The target was a DUF5071 domain-containing protein from Clostridia.

Target sequence: MTSLRDLIPKHKFDNSTIDQLCKLIDNEIEPIIFDLLKWLQDYNWPIAKDILPVVVLHQSIAMPHILTILQGNDIMWKYWVIKLMIPYLIYPNKQLVKSELERLSSLEIINEDIREIVNLSKDSLHFTIPDKHN

Starting nanobody, numbered sequentially along the chain: EVQLQASGGGLVQAGGSLRLSCAASGSSFTIFAMAWYRQSPGKERELVAKSVLGRTVYADSVKGRFTISNDAAKNTVDLQMNSLKPEDTAVYYCNALVILDSGGYYDGEYVWGQGTQVTVSS

A model of the two together, with the target as the first chain:
């Protein structure tokens, strides 16, 4: 019997468990969804391309962790989550990240990585999370 | 908004075949993922087959007998069911995550179709 944690990829080339991950429903995958999101820290990793559809499909149980990522210190992780996941969120989930994107769009630009986050956050607010209720 | 229409169910003898079709309709969308689920009376709904950006996965109980295929031009995802058994009897539902595109504004939407009955007689 394969434990749930055995399904977490073990390195950036480990796509051996993706088929099993794709079979899971929200309550089955929920205990490991944050560990799966860690594989989006760098979208140049081959495994990230396989993981992205899984975490997008289970976005509703991923939202608390997405907020944690946006509030944290890993700039590249924020960049990839904003770039790759936010456009595919359903409207209620986009609303959950709106205030964090507003905060990120207002950061002091002290290097190129921060500039890219600021610009991406502004673009997301404009084109992906329009203010439908204002 | 996107609507899903499942069709192709019916009555078939054990060992026979059926082909289910799930058609998505609406304006300005793409399909991120589409899946077939089934539910027998008194049981929980279970995954049968899923297609996610070209990757296909199957429940162990149907692997080798069922094949999911998609036609992006027609926005359909079909389920070919061969070597049917009485335990395959269920209402079959299709489900999708679609991405709506309204002039560059993207929005995800989970959609369920109406069920189609499959009955396999012994």
């Amino acid at each position: 019997m394969t434990s749930l944690r055995d399904l977490i990829p073990k390195h950036k080339f480990d796509n051996s468990t993706i088929d099993q991950l794709c079979k899971l429903i929200d309550n089955e995958i929920e205990p490991i969804i944050f560990d799966l999101l860690k594989w989006l820290q760098d979208y140049n990793w081959p495994i990230a391309k396989d993981i992205l559809p899984v975490v997008v499909l289970h976005q509703s149980i991923a939202m608390p962790h997405i907020l944690t990522i946006l509030q944290g210190n890993d700039i590249m992780w924020k960049y990839w989550v904003i770039k790759l996941m936010i456009p595919y969120l359903i409207y209620p989930n986009k609303q959950l990240v709106k205030s964090e994107l507003e905060r990120l769009s207002s950061l002091e630009i002290i290097n190129e990585d921060i500039r890219e986050i600021v610009n991406l956050s502004k673009d997301s607010l404009h084109f992906t999370i329009p203010d439908k209720h204002n | 908004e996107v609507q899903l229409q499942a069709s192709g169910g019916g009555l078939v003898q054990a060992g026979g075949s059926l082909r289910l079709s799930c058609a998505a309709s609406g304006s300005s969308f793409t399909i991120f993922a589409m899946a077939w689920y089934r539910q027998s009376p008194g049981k929980e709904r279970e995954l049968v087959a899923k297609s996610v950006l070209g990757r296909t996965v199957y429940a162990d109980s149907v692997k080798g007998r069922f094949t999911i295929s998609n036609d992006a031009a027609k926005n359909t995802v079909d389920l070919q069911m061969n070597s049917l058994k009485p335990e395959d009897t269920a209402v079959y539902y299709c489900n999708a995550l679609v991405i709506l595109d309204s002039g560059g504004y993207y929005d995800g939407e989970y959609v369920w179709g109406q069920g189609t009955q499959v009955t396999v007689s012994s």

All structures and outcomes here were computed, not measured, with each effect judged by comparing predicted interfaces.

## Position 107

Consider D to S at position 107, in CDR3. Relative to the starting design, predicted affinity rose, and this variant became the working design. D107 had formed salt bridges with target K94 and K132 and a hydrogen bond to the backbone of Y91. Serine only grazed target P87, L89 and K94, and binder Y105 lost touch with target K132. The contacts did not explain the gain.

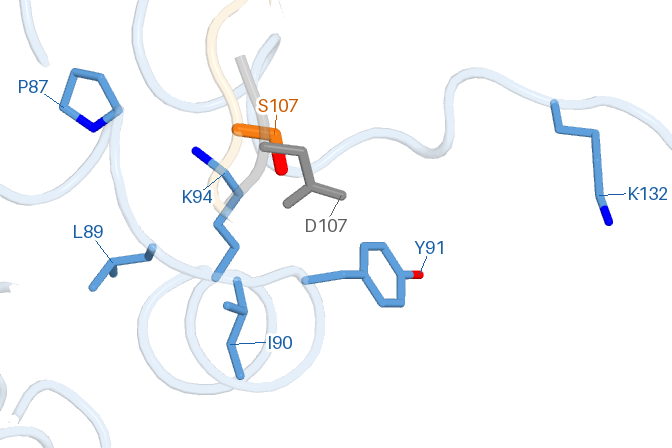
D to S at position 107 (old side chain gray, new one orange), with target residues including Y91, K94 and K132 in blue. Here and below, any dashes link polar atoms that lie close in one sampled model; some don't hold up in repeat predictions, and the text doesn't count them.

## Positions 32 and 105

What happened with F to V at position 32 and Y to L at position 105 was that predicted binding fell sharply. In CDR1, F32 had covered target P53, V56, L57 and Y88, while Y105 had leaned against target H126 and F127 and hydrogen-bonded to H126. The variant could not be placed reliably, and this pair alone could not show which swap was responsible.

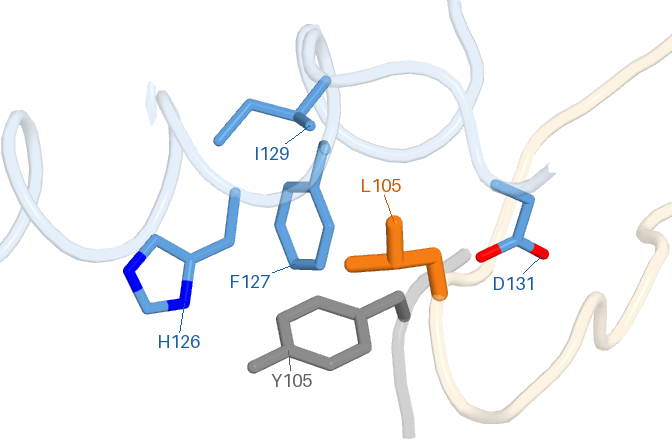
Y to L at position 105, overlaid on the earlier pose near target H126 and F127.

## Position 105

Against the working design, Y to V at position 105 likely tied on predicted binding and was not kept. Valine still touched target F127 but gave up H126. The tyrosine's hydrogen bond thus seemed dispensable, which cast suspicion on position 32 in the previous variant.

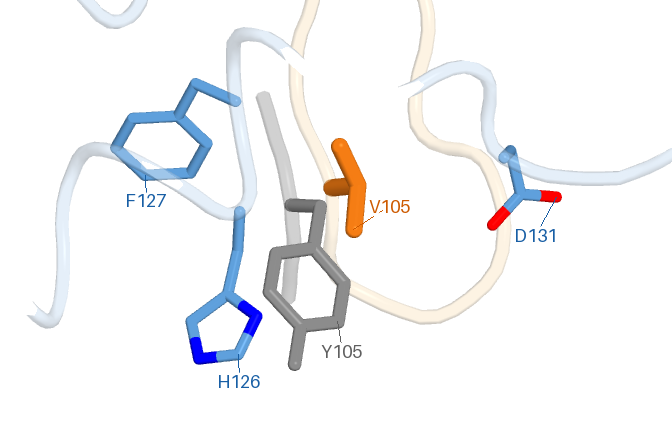
V replacing Y at position 105, beside target H126 and F127.

## Position 108

Consider G to N at position 108. Predicted affinity dropped far below that of the working design. G108 had made a backbone-to-backbone hydrogen bond with target L89, and the variant had no dependable pose. Glycine permits close approach and unusual backbone angles, and asparagine may have interfered with either.

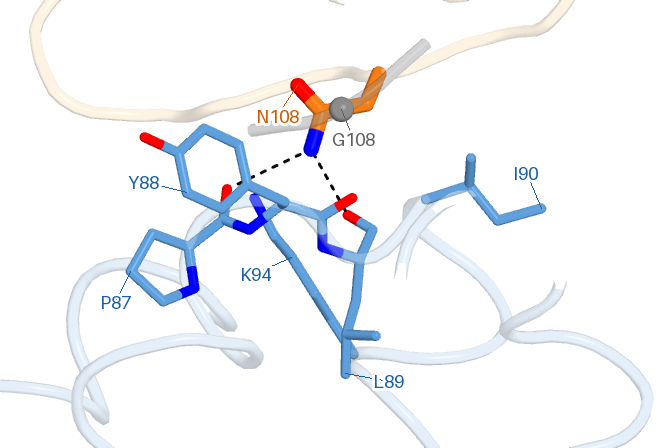
G to N at position 108, near target Y88, L89 and I90.

## Positions 105 and 108

With Y to W at position 105 and G to R at position 108, modelled binding went down steeply. No clear arrangement emerged to replace the contacts of Y105 with target H126 and F127, or of G108 with target L89. Losing the glycine again could have been enough, though the tryptophan's effect was not isolated.

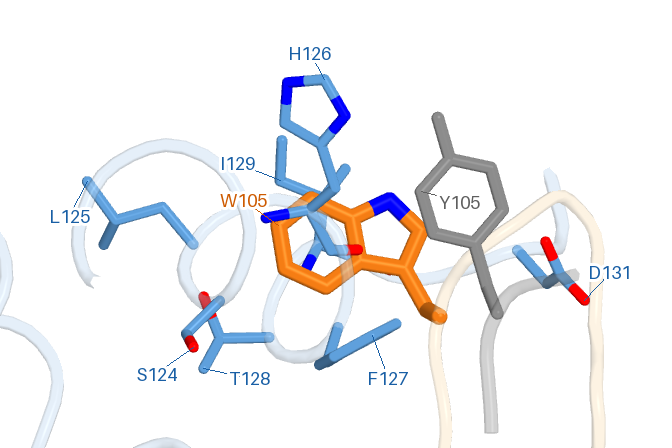
Y to W at position 105, superimposed on the earlier pose near target H126, F127 and T128.

## Position 108

Against the working design, G to T at position 108 likely lost heavily on predicted binding. The placement again became uncertain. Threonine branches right beside the backbone, unlike asparagine or arginine, so the shared result suggested that the backbone pairing with target L89 left little allowance for a side chain.

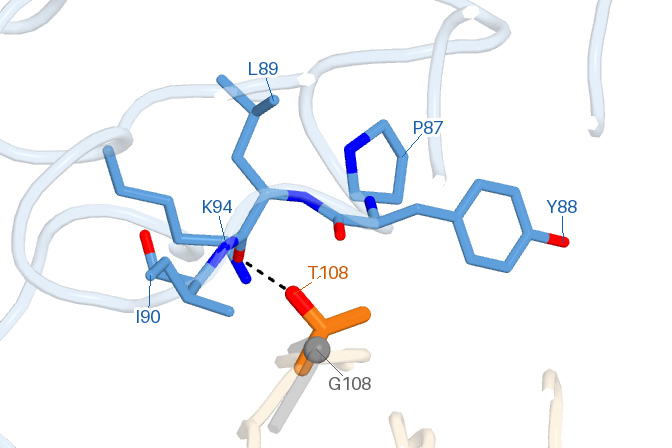
T in place of G at position 108, with target P87, L89 and K94.

## Position 32

Consider F to A at position 32. Computed affinity was greatly lowered. Alanine retained target Y88 but no longer reached P53, V56 or L57. Elsewhere, binder L47 and Y58 lost target K23, and binder V57 lost target D19. The ring apparently both covered a hydrophobic patch and helped seat the rest of the nanobody.

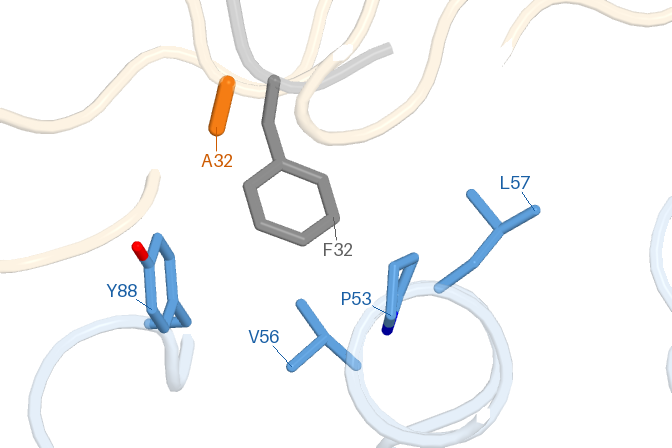
F to A at position 32, facing target P53, V56, L57 and Y88.

## Position 97

What happened with L to T at position 97 was a large fall in predicted binding. Binder L97, in CDR3, had rested against target L57, and the variant yielded no trustworthy pose. Shorter and more polar, threonine was probably a poor partner for that leucine.

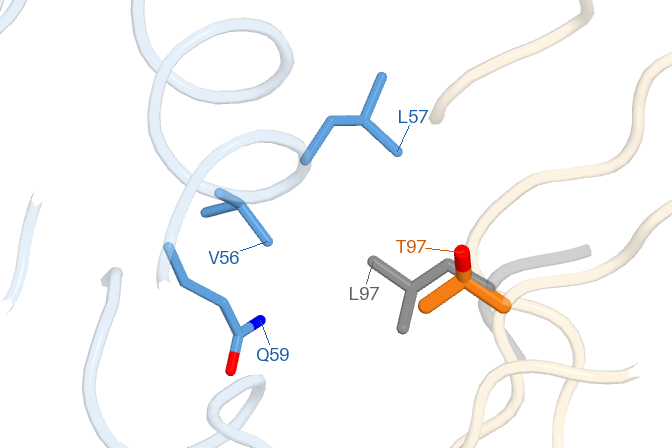
L to T at position 97, near target V56, L57 and Q59.

## Position 105

Y to S at position 105 likely drew level with the working design on predicted binding, and tyrosine stayed. Serine merely brushed target H126 and F127. Together with the valine result, this implied that an aromatic ring here contributed little.

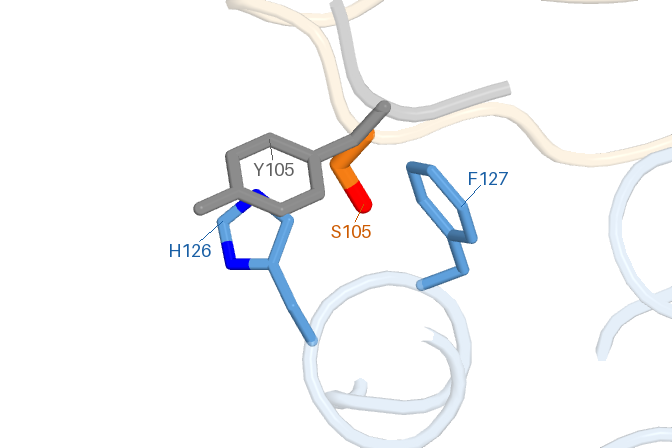
S replacing Y at position 105, next to target H126 and F127.

## Position 33

Consider A to P at position 33. Predicted affinity was much reduced. Binder A33 had sat against target L57, and with proline the complex could not be modelled with confidence. Proline restricts the backbone and removes its amide hydrogen, so it may have distorted CDR1 right beside F32.

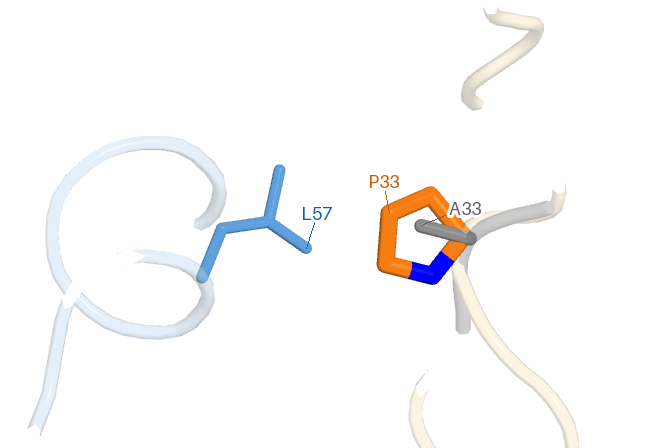
A to P at position 33, laid over the earlier pose beside target L57.

## Position 58

With Y to F at position 58, in CDR2, expected binding stayed about where it was, and the swap was not adopted. Both residues hydrogen-bonded to target K23 through their own backbone, a contact that needed no hydroxyl on the ring.

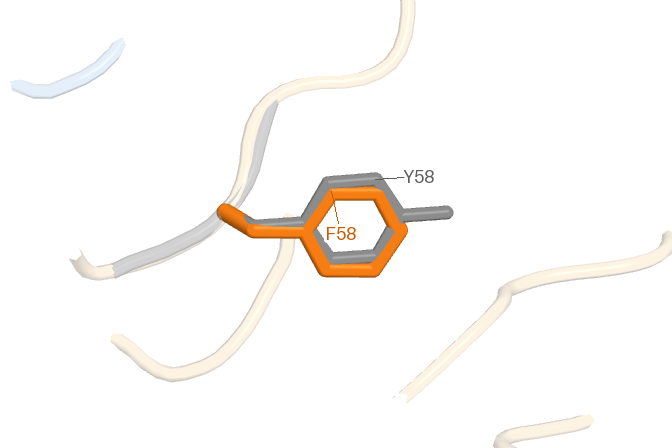
Y to F at position 58, with no target residue near enough to be drawn.

## Positions 107 and 110

Against the working design, S to R at position 107 with Y to K at position 110 likely lost by a wide margin in predicted binding. S107 had lightly touched the target around K94, while Y110 had met target Q59 and I90 and hydrogen-bonded to the backbone of L57. The variant's pose was unresolved. Positive charge near target K94, loss of the tyrosine, or both could have been responsible.

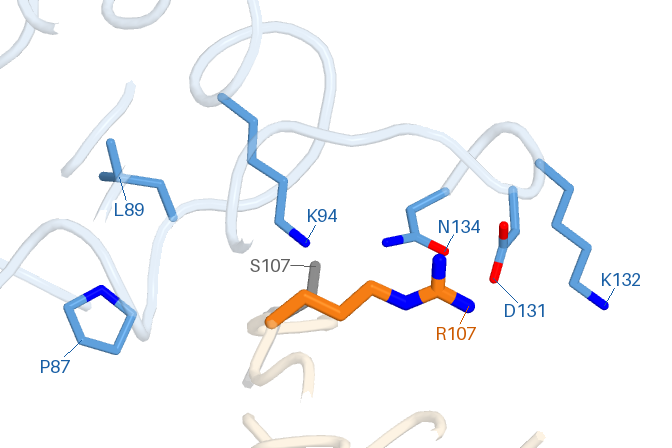
S to R at position 107, near target P87, L89, K94 and K132.

## Position 97

Consider L to F at position 97. Predicted affinity was raised, and the swap joined S107 in the working design. Leucine had reached only target L57, whereas phenylalanine also reached V56, although binder Y105 no longer lay against target H126. Read alongside the threonine variant, this suggested that the patch rewarded a larger hydrophobic side chain.

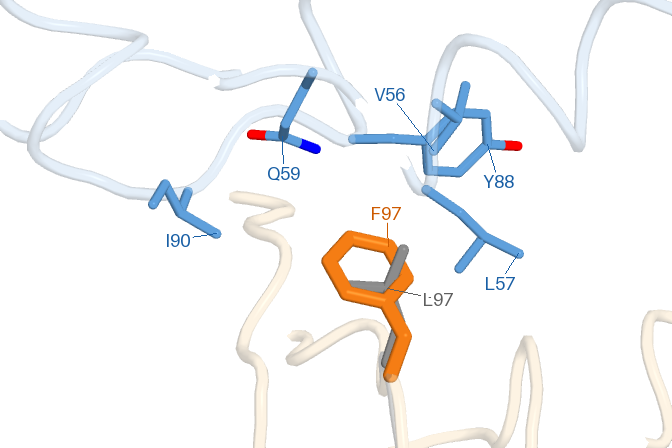
L to F at position 97, with target V56, L57 and Y88.

## Positions 32 and 58

What happened with F to L at position 32 and Y to D at position 58 was that computed binding dropped substantially. Of the ring's contacts with target P53, V56 and L57, leucine kept only P53. D58 preserved the backbone bond to target K23, and binder V52 and Y106 picked up target P53 and P87, respectively. Poorer hydrophobic coverage fitted the earlier results at position 32, but the aspartate could also have contributed.

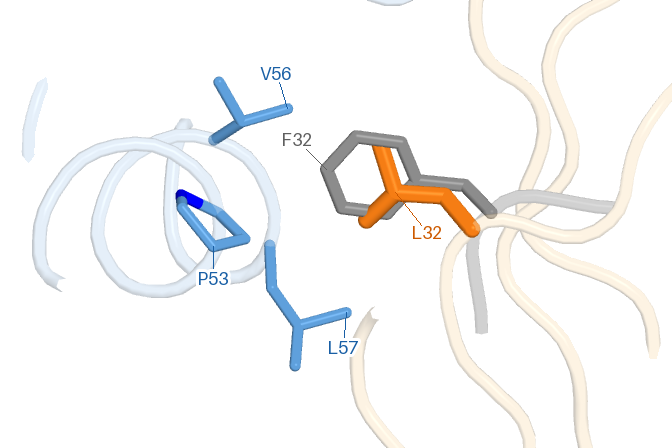
L replacing F at position 32, opposite target P53, V56 and L57.

## Positions 106 and 107

Against the working design, Y to L at position 106 with S to E at position 107 likely won on predicted binding, and both swaps were carried forward. L106 kept the backbone hydrogen bond to target K94 and added contact with P87. Where S107 had met only target K94, E107 lay along I90, Y91 and K94, though without a salt bridge. Binder Y105 lost a hydrogen bond to the backbone of target H126. Broader packing plausibly helped, but neither swap could be credited alone.

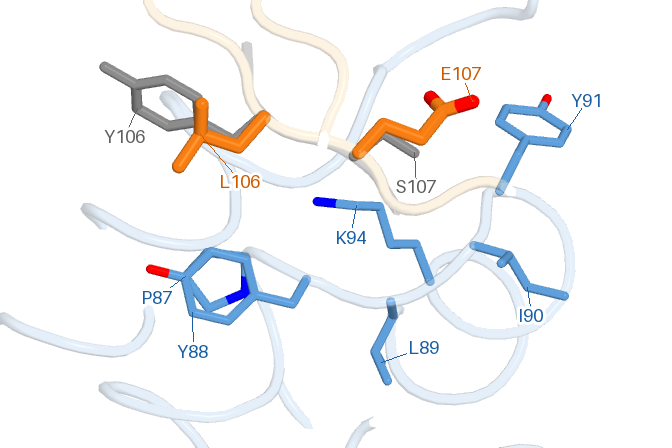
Y to L at position 106 and S to E at position 107, near target P87, I90, Y91 and K94.

## Position 50

Consider K to E at position 50, in CDR2. Predicted affinity fell far below that of the working design. Binder K50 had hydrogen-bonded to the backbone of target C22, whereas glutamate held no lasting contact. A carboxylate cannot donate a hydrogen bond to a backbone carbonyl, which probably accounted for some of the loss.

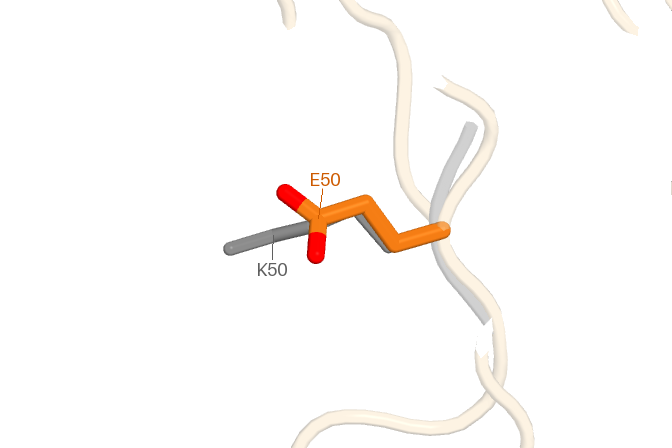
K to E at position 50, with the old binder overlaid on the new pose and no target residue near enough to be drawn.

## What the predictions favored

The best design carried F97, L106 and E107. It had a confidently modelled interface and was predicted to bind far better than the starting nanobody.

Final sequence: EVQLQASGGGLVQAGGSLRLSCAASGSSFTIFAMAWYRQSPGKERELVAKSVLGRTVYADSVKGRFTISNDAAKNTVDLQMNSLKPEDTAVYYCNAFVILDSGGYLEGEYVWGQGTQVTVSS

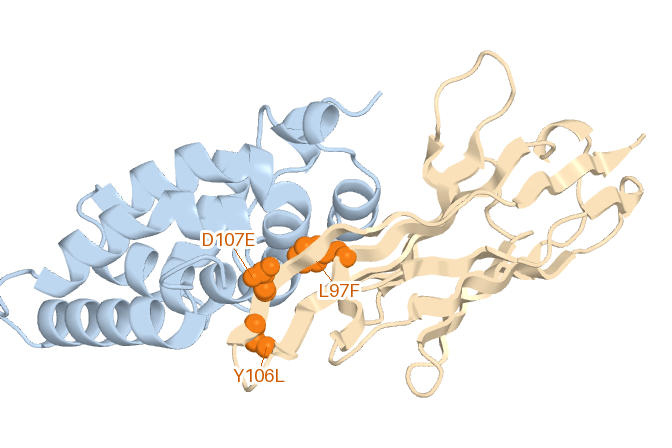
The whole final complex, with the target pale blue, the binder pale orange and the side chains that differ from the start as orange spheres.

The predictions favored thorough hydrophobic coverage of target P53, V56 and L57, with phenylalanine at binder positions 32 and 97 and alanine retained at 33. Along target P87 to K94, they favored glycine at binder position 108 for the backbone pairing with L89, preceded by leucine and glutamate at 106 and 107.

Near target C22, binder position 50 was better served by a hydrogen-bond donor, lysine. Binder R55 and D60 formed salt bridges, the first with target D19 and D50 and the second with K23, but neither was varied. Binder Y110 also remained in the interface, though it was never tested alone. Position 105 tolerated smaller residues, and position 58 could spare its hydroxyl.

The changes to avoid, by these predictions, were smaller side chains at binder position 32, proline at 33, a negative charge at 50, a short polar residue at 97, replacing the glycine at 108, and the combination of R107 and K110.